The target was a nucleotidyltransferase family protein from Cyanophyceae, possibly a single domain of it, and the binder was a nanobody. Binding effects were predicted by computation, as were all structures, and nothing was measured experimentally.

Target sequence: MVLTAIAQLAPAYPLVERVYLFGSVTQADRFHTNSDIDVAVEGTDAGTYFAFWRDLERLCFNWIIDLREINTPSHFTETIKQQGELVYERPDLAA

Starting nanobody, numbered sequentially rather than by an antibody scheme: QVQLQESGGGLVQPGGSLRLSCTASESISSFFGMGWYRQISGKERELVARIYIFPPGIDYSDSVKGRFTITRDNTKNTVYLQMNSLKRGDTAVYYCNARSLSIRVSGSIWGQGTQVTVSS

The predicted pose of the binder on its target:
């Protein structure tokens, strides 16, 4: 569900560079039907961030998406990139 | 820490109406969105209605379209769910949920739940 939604949406948002899953959704024994889905997005501006968040939630109807912006290097950002699951990368990262 | 307080649940006859209220401890104009979810005994939690502030939008589950209406009142920091034409299948615990725009609050904020019972 969420992987399909990301694959559909991310190409429509040219600023979005990478999308990761992290947290319980990446851990089959910890993910439950009442869990929020933790998603990280790299490359957004403020308008794109909220539009992507809303559209992603609408495609994932019954789930709540917790979308985190990881544009700025930090311990949190590095942890996501090291331990999260990369699920989308813009084909033209040099552009 | 943001808190949500639900009220308005209770016992009602089939065909009846109830209005649920969810009041936030801060201004709801600072939220990405708010919504109502319900859990019918023995089932998974499901969306009932959801209102987004940025960008604006309203979603209803198919099971409640035309019968339930979600609204918000920023001056009272409250989101309402008007439930009309209630059916026995609407019996559930109803939970308010909010997602904040604030960086200090990531993830979901849930109320404690309010019981709605539709019984003849």
């Amino acid at each position: 569900m969420v992987l399909t939604a990301i694959a559909q949406l991310a190409p429509a948002y040219p600023l979005v560079e990478r999308v990761y899953l992290f947290g319980s959704v990446t851990q089959a024994d910890r993910f439950h039907t009442n869990s929020d889905i933790d998603v990280a997005v790299e490359g957004t501006d403020a308008g794109t961030y909220f539009a992507f968040w809303r559209d992603l939630e609408r495609l994932c109807f019954n789930w709540i998406i917790d979308l985190r912006e990881i544009n700025t290097p930090s311990h949190f950002t590095e942890t996501i990139k090291q331990q999260g699951e990369l699920v989308y990368e813009r084909p033209d990262l040099a552009a | 820490q943001v808190q949500l307080q639900e009220s308005g649940g209770g016992l009602v006859q089939p065909g009846g109406s109830l209005r649920l209220s969810c009041t936030a401890s801060e201004s709801i104009s600072s939220f990405f969105g708010m919504g109502w979810y319900r859990q019918i005994s023995g089932k998974e939690r499901e969306l009932v209605a959801r209102i987004y502030i940025f960008p604006p939008g309203i979603d209803y589950s198919d099971s409640v379209k035309g019968r339930f209406t979600i609204t918000r009142d920023n001056t009272k920091n409250t989101v309402y769910l008007q439930m009309n034409s209630l059916k026995r299948g609407d019996t559930a615990v109803y939970y308010c949920n909010a997602r904040s725009l604030s960086i200090r609050v990531s993830g979901s904020i849930w109320g404690q739940g309010t019981q709605v019972t539709v019984s003849s």

The site on the target combined a helical face, including Phe50, Trp53, Arg54, Glu57 and Arg58, with a strand running from Ile64 to Glu69 and neighbouring loops bearing Asn34 and Phe61. The nanobody met it with all three CDR loops and part of its framework. Each mutant was made from the best design so far and compared with it.

## Mutant 1: Pro55Asp

Pro55, in CDR2, lay against the target's Ala51 and Arg54 and hydrogen-bonded to the latter through its backbone. In essence, Pro55Asp pushed predicted binding neither up nor down, and it was not kept. The aspartate formed a salt bridge with Arg54, and the binder's Arg50 gained one with the target's Glu57. These gains may have been offset by the loss of the proline's contacts and of the backbone bond from neighbouring Pro56.

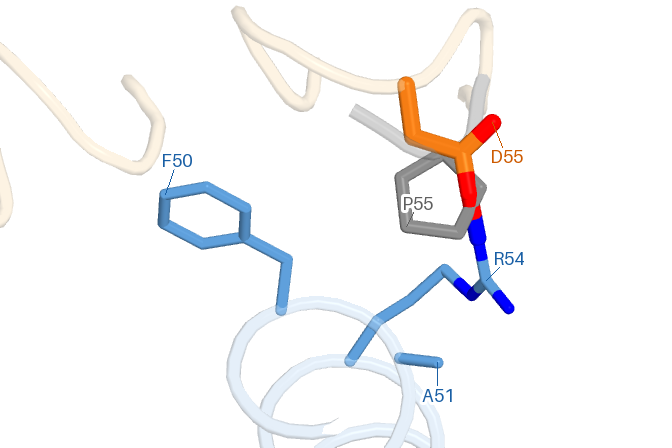
Pro55Asp beside the target's Phe50, Ala51 and Arg54, with the old side chain in gray, the new one in orange and target residues in blue. Only one of the repeated predictions is pictured each time, with dashes for its possible hydrogen bonds; the text goes by what most predictions agree on, which may be fewer bonds.

## Mutant 2: Phe32Trp/Gly57Gln

Phe32, in CDR1, rested on the target's Phe50, Trp53 and Arg54, while Gly57, in CDR2, only grazed Arg54. The effect of Phe32Trp/Gly57Gln was to lower predicted affinity. The mutant could not be placed reliably on the target. Both mutations added bulk, so either might have crowded the helix.

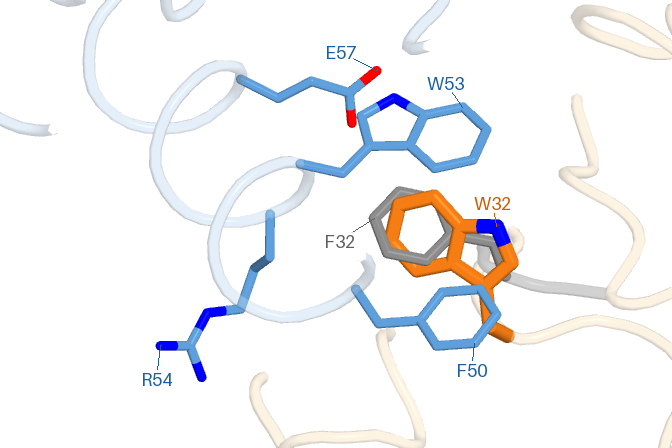
Phe32Trp with the target's Phe50, Trp53, Arg54 and Glu57.

## Mutant 3: Phe54Ile/Gly57Leu

The binder's Phe54 and Gly57, both in CDR2, made only glancing contact with the target's Phe50 and Arg54, respectively. Phe54Ile/Gly57Leu weakened predicted binding, leaving the binding mode uncertain. With so little contact to lose, the cause may have been an altered loop shape or a lack of room for leucine.

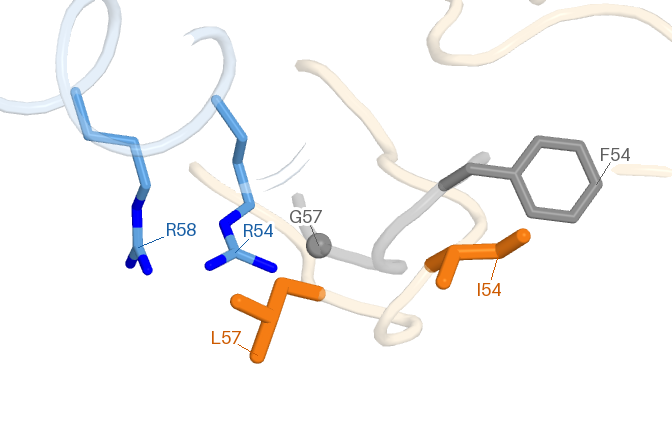
Phe54Ile/Gly57Leu with the target's Arg54 and Arg58.

## Mutant 4: Pro56Ala/Ser100Pro

Pro56, in CDR2, hydrogen-bonded through its backbone to the target's Arg54, and Ser100, in CDR3, brushed the target's Trp53. On balance, Pro56Ala/Ser100Pro moved predicted binding in neither direction, and the starting design was retained. Both contacts survived, although the binder's Pro55 lost its backbone bond to Arg54. A bond made by the main chain evidently did not require proline at position 56.

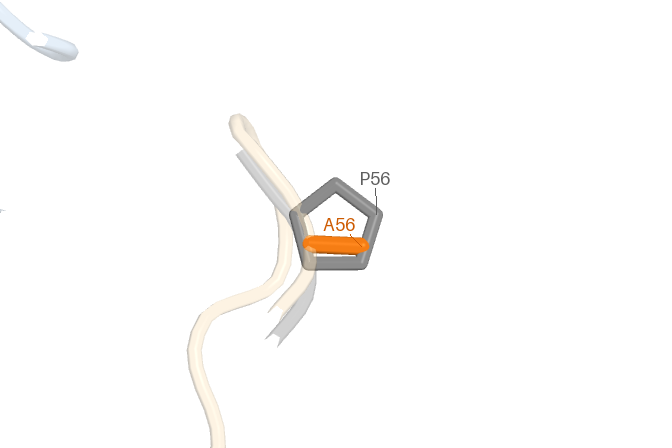
Pro56Ala, with no target residue close enough to be drawn.

## Mutant 5: Tyr52Phe/Gly57Ala

Tyr52, in CDR2, lay on the target's Arg54 and hydrogen-bonded to its Glu57, while the binder's Gly57 scarcely reached Arg54. Tyr52Phe/Gly57Ala raised predicted affinity, and this mutant became the best design so far.

Phe52 packed against the target's Arg54, Glu57 and Arg58, and Ala57 against Arg58. The binder's Arg50 also gained a salt bridge to Glu57, and Pro55 reached the target's Phe50. Long charged side chains have nonpolar stems on which a ring or methyl group can rest, and removing the tyrosine hydroxyl may have freed Glu57 to pair with arginine. Neither mutation was tested alone, so the credit belonged to the pair.

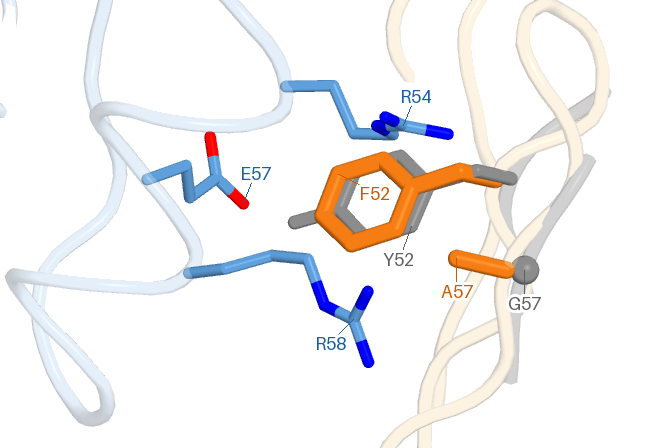
Tyr52Phe/Gly57Ala with the target's Arg54, Glu57 and Arg58.

## Mutant 6: Phe54Tyr

The binder's Phe54 now rested on the target's Phe50. Phe54Tyr left predicted binding essentially unchanged and was not adopted. The tyrosine made only marginal contact with Phe50, which suggested that close packing at this position contributed little.

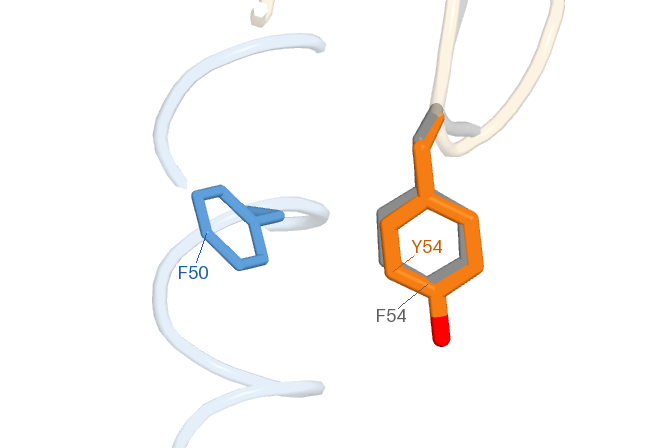
Phe54Tyr with the target's Phe50.

## Mutant 7: Pro55Tyr/Arg99Phe

The binder's Pro55 contacted the target's Phe50, Ala51 and Arg54. Arg99, in CDR3, lay against the target's Trp53 and Ile64 and formed a salt bridge with Glu57. Overall, Pro55Tyr/Arg99Phe drove predicted binding sharply downward. No dependable complex emerged. Phenylalanine could not replace the salt bridge, and tyrosine may have been too large for the proline's place.

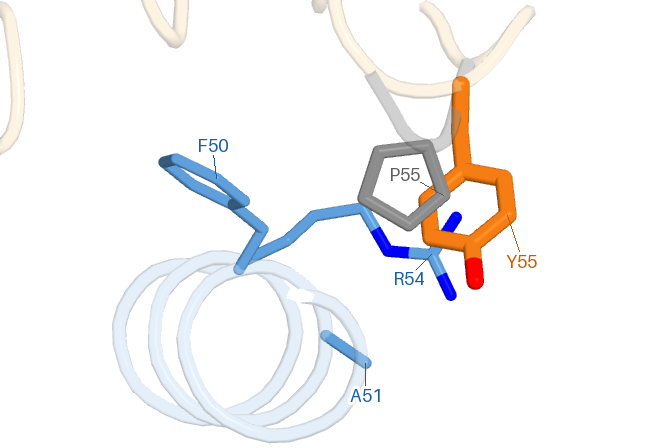
Pro55Tyr laid onto the earlier design's pose, with the target's Phe50, Ala51 and Arg54.

## Mutant 8: Arg99Val/Leu101Trp

In CDR3, Arg99 spanned the target's Trp53, Glu57 and Ile64, and Leu101 sat on the target's Phe50. The consequence of Arg99Val/Leu101Trp was a large fall in predicted affinity. Its position on the target was unresolved. Valine lacked both the reach and the charge of arginine, which might have been explanation enough, so the tryptophan's share remained unknown.

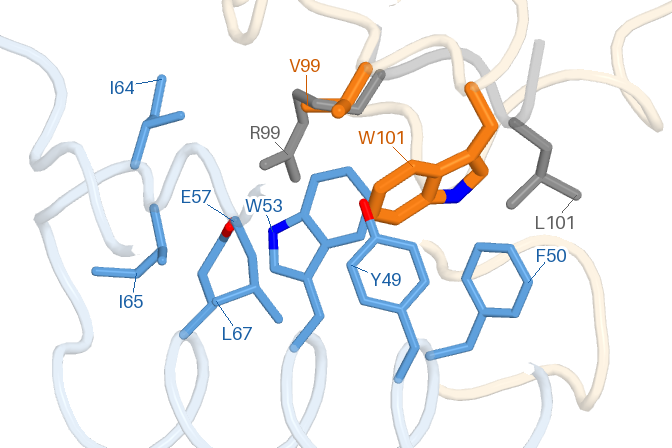
Arg99Val/Leu101Trp laid onto the earlier design's pose, with target residues including Phe50, Trp53, Glu57 and Ile64.

## Mutant 9: Phe32Trp/Arg50Lys

The binder's Phe32 lay on the target's Trp53 and Arg54. Arg50, in CDR2, packed against the target's Glu57, formed a salt bridge with it and hydrogen-bonded to the backbone of Glu57 and Phe61. Phe32Trp/Arg50Lys weakened predicted binding, and no arrangement could be assigned with confidence. Tryptophan at position 32 had again accompanied a decline, but the exchange of arginine's broad guanidinium group for a compact amine could also have been responsible.

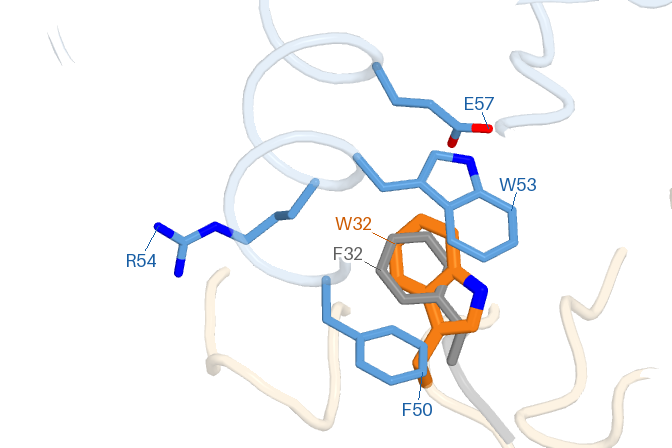
Phe32Trp with the target's Phe50, Trp53, Arg54 and Glu57.

## Mutant 10: Arg50Trp

The binder's Arg50 linked the target's Glu57 side chain to the nearby backbone. By itself, Arg50Trp pushed predicted binding steeply downward. The model offered no trustworthy placement. The loss could be assigned to this position, probably because a bulky, neutral indole could neither pair with the carboxylate nor reproduce the arginine's hydrogen bonds.

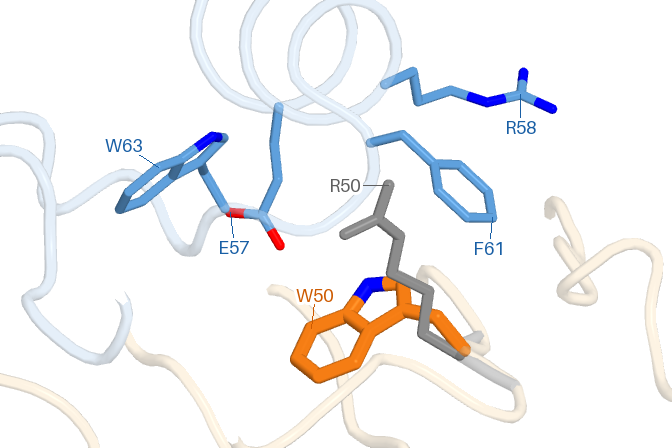
Arg50Trp laid onto the earlier design's pose, with the target's Glu57, Arg58, Phe61 and Trp63.

## Mutant 11: Phe52Trp

The binder's Phe52 lay across the target's Arg54, Glu57 and Arg58. The result of Phe52Trp was lower predicted affinity, with no well-defined binding mode. Since both tyrosine and phenylalanine had been accommodated, the space seemed to suit a single ring better than a fused pair.

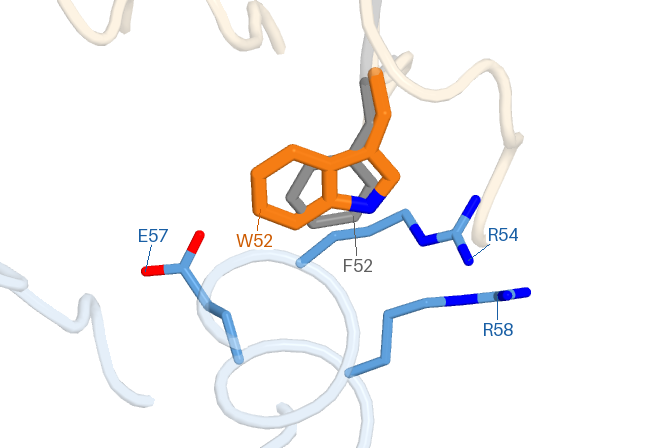
Phe52Trp with the target's Arg54, Glu57 and Arg58.

## Mutant 12: Arg99Gln

The binder's Arg99 combined packing on the target's Trp53 and Ile64 with its salt bridge to Glu57. Arg99Gln greatly weakened predicted binding. The complex could not be modelled convincingly. Glutamine remained polar but was shorter and uncharged, so this single mutation pointed to a need for length, positive charge or both, in agreement with the phenylalanine and valine mutants.

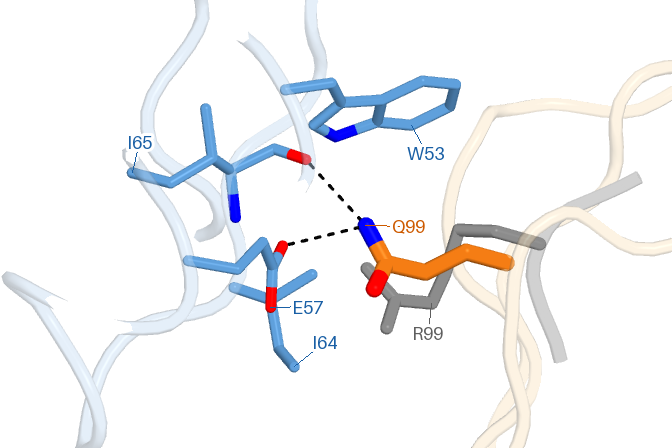
Arg99Gln with the target's Trp53, Glu57, Ile64 and Ile65.

## Mutant 13: Gly33Val/Ser100Ile

Neither Gly33, in CDR1, nor Ser100, in CDR3, was in sustained contact with the target. Taken together, Gly33Val/Ser100Ile pushed predicted binding upward, and both mutations were carried forward.

The new residues made no lasting target contact either. However, the binder's Ile103 came to rest on the target's Phe50, while the binder's Phe54 withdrew from it. Beta-branched side chains restrict backbone motion and may have favoured a better loop arrangement, although this indirect effect could not be traced to either mutation.

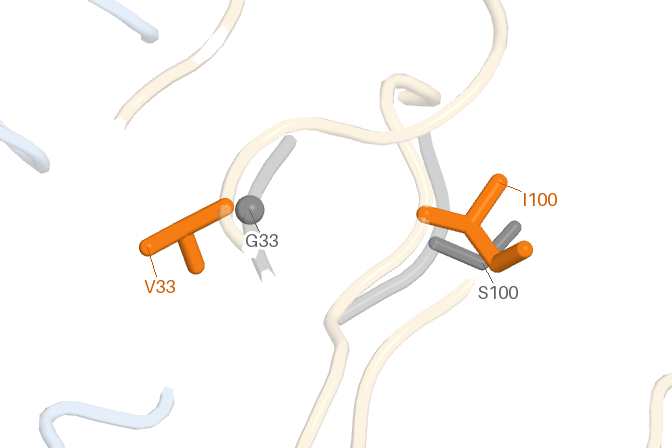
Gly33Val/Ser100Ile, with no target residue close enough to be drawn.

## Mutant 14: Ala57Tyr/Ile103Tyr

Ala57, in CDR2, sat against the target's Arg58, and Ile103, in CDR3, against the target's Tyr49 and Phe50. Ala57Tyr/Ile103Tyr caused a large drop in predicted affinity. No credible docking was found, and either ring might have overfilled its site. Like glutamine and leucine earlier, a side chain larger than alanine at position 57 had accompanied a loss, though always with another mutation.

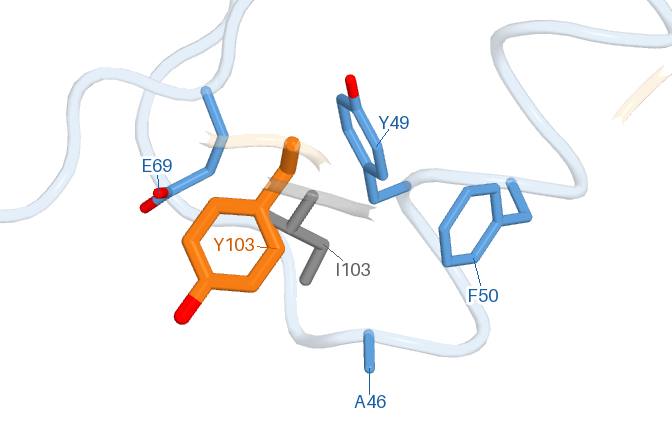
Ile103Tyr with the target's Ala46, Tyr49, Phe50 and Glu69.

## Mutant 15: Phe32Glu/Asp59Glu

The binder's Phe32 covered the target's Phe50, Trp53 and Arg54, and Asp59, in CDR2, formed a salt bridge with the target's Arg58. Phe32Glu/Asp59Glu severely weakened predicted binding, leaving the nanobody's placement in doubt. Putting a carboxylate against aromatic rings seemed the likelier cause, but the longer acid at position 59 might also have misaligned the salt bridge.

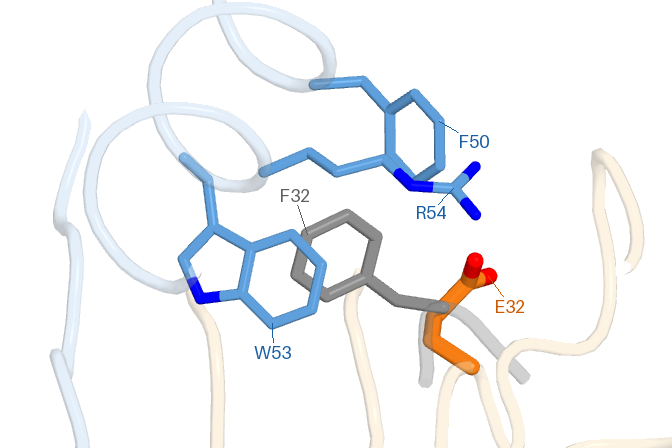
Phe32Glu with the target's Phe50, Trp53 and Arg54.

## Mutant 16: Arg50Lys/Pro55Ile

The binder's Arg50 engaged the target's Glu57 and the backbone of Phe61, while Pro55 lay on the target's Phe50, Ala51 and Arg54. In sum, Arg50Lys/Pro55Ile sent predicted binding far downward.

Lysine kept the salt bridge and backbone bonds but no longer packed on Glu57, and isoleucine kept the proline's packing and added a backbone bond to Arg54. Elsewhere, the binder's Phe54 replaced Ile103 on the target's Phe50, and framework Arg45 lost its bond to the target's Asn34. These modest changes did not readily explain so large a decline.

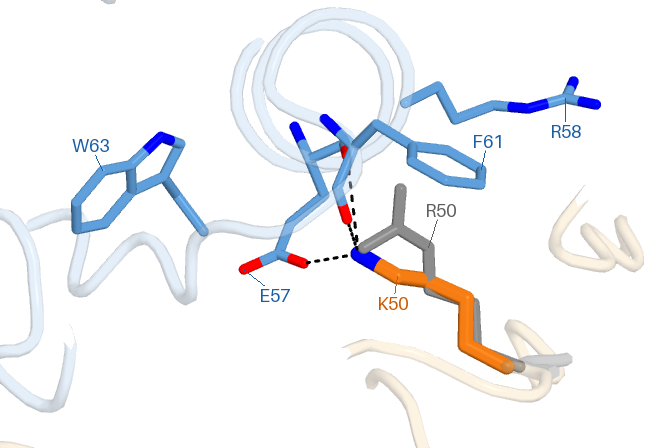
Arg50Lys with the target's Glu57, Arg58, Phe61 and Trp63.

## Mutant 17: Arg50Asn/Gly107Lys

The binder's Arg50 was anchored on the target's Glu57 and Phe61, and Gly107, in CDR3, made a backbone hydrogen bond to the target's Asp66. Arg50Asn/Gly107Lys had the effect of lowering predicted affinity. Asparagine hardly reached Glu57, lysine found no stable partner, and the binder's Arg45 again lost the target's Asn34. New contacts from the binder's Arg104 and Ser106, to the target's Arg68 and Trp53 respectively, apparently did not compensate.

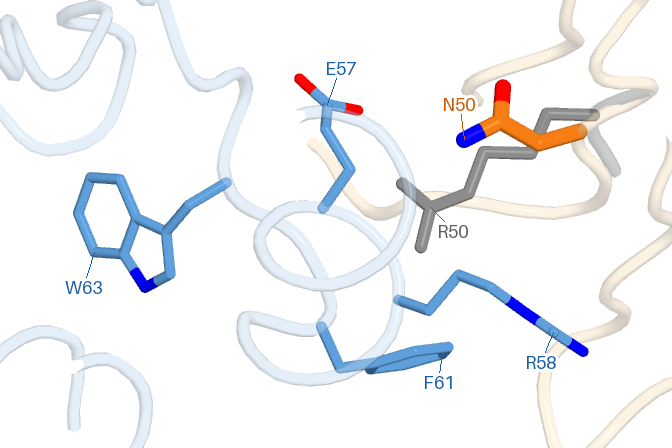
Arg50Asn with the target's Glu57, Arg58, Phe61 and Trp63.

## Mutant 18: Ser29Asp

Ser29, in CDR1, had no persistent contact with the target. Ser29Asp strengthened predicted binding and was retained. The aspartate made no such contact either, so the interface did not explain the gain. An effect on loop conformation or longer-range electrostatics was possible.

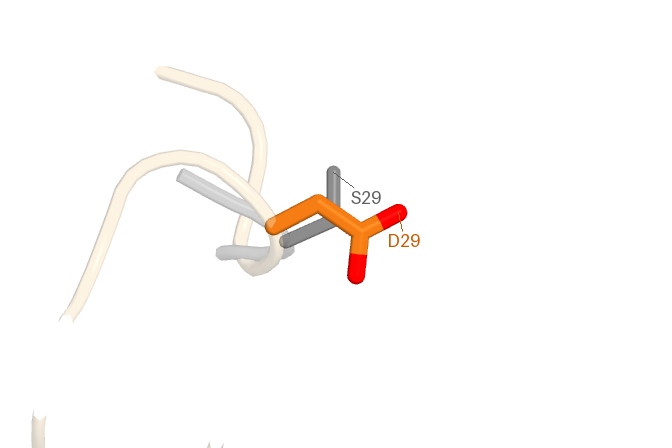
Ser29Asp, with no target residue close enough to be drawn.

## The best design and the target's preferences

The best design overall carried Ser29Asp/Gly33Val/Tyr52Phe/Gly57Ala/Ser100Ile. Its predicted binding was far better than that of the starting nanobody, although the modelled interface was only moderately confident.

Final sequence: QVQLQESGGGLVQPGGSLRLSCTASESIDSFFVMGWYRQISGKERELVARIFIFPPAIDYSDSVKGRFTITRDNTKNTVYLQMNSLKRGDTAVYYCNARILSIRVSGSIWGQGTQVTVSS

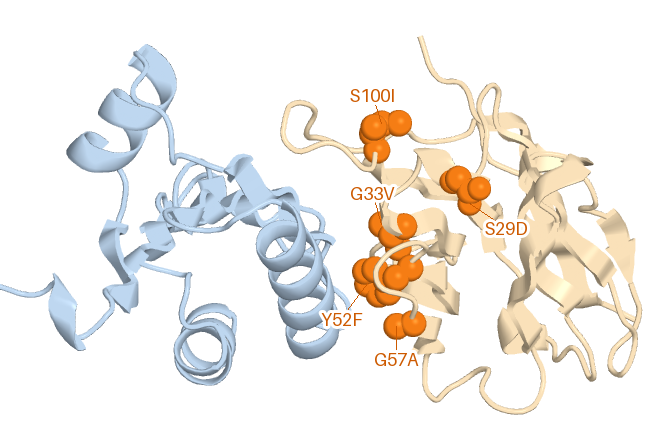
The final complex, with the target in pale blue, the binder in pale orange and side chains that differ from the start as orange spheres.

The predictions most clearly favoured arginine at binder positions 50 and 99, both paired with the target's Glu57. Every mutant that replaced either fared worse, even with lysine at position 50. Along the helix, they favoured phenylalanine at binder position 52 together with alanine at 57, packed on the stems of the target's charged residues, with the binder's Asp59 opposite Arg58.

Around the target's Phe50, the favoured design used the binder's nonpolar Phe32, Pro55, Leu101 and Ile103. The binder's Ser106 and Gly107 hydrogen-bonded to the target's strand, while framework Tyr37 and Trp110 covered the target's Ile64 and Leu47 met its Phe61, although these framework residues were never varied. Outside direct contact, the predictions favoured aspartate at binder position 29 and the pairing of valine at 33 with isoleucine at 100.

Above all, the predictions argued against removing either arginine and against tryptophan at binder position 52. Less certainly, because the evidence came from paired mutations, they disfavoured tryptophan or glutamate at 32 and bulky replacements at 55, 57, 101 and 103.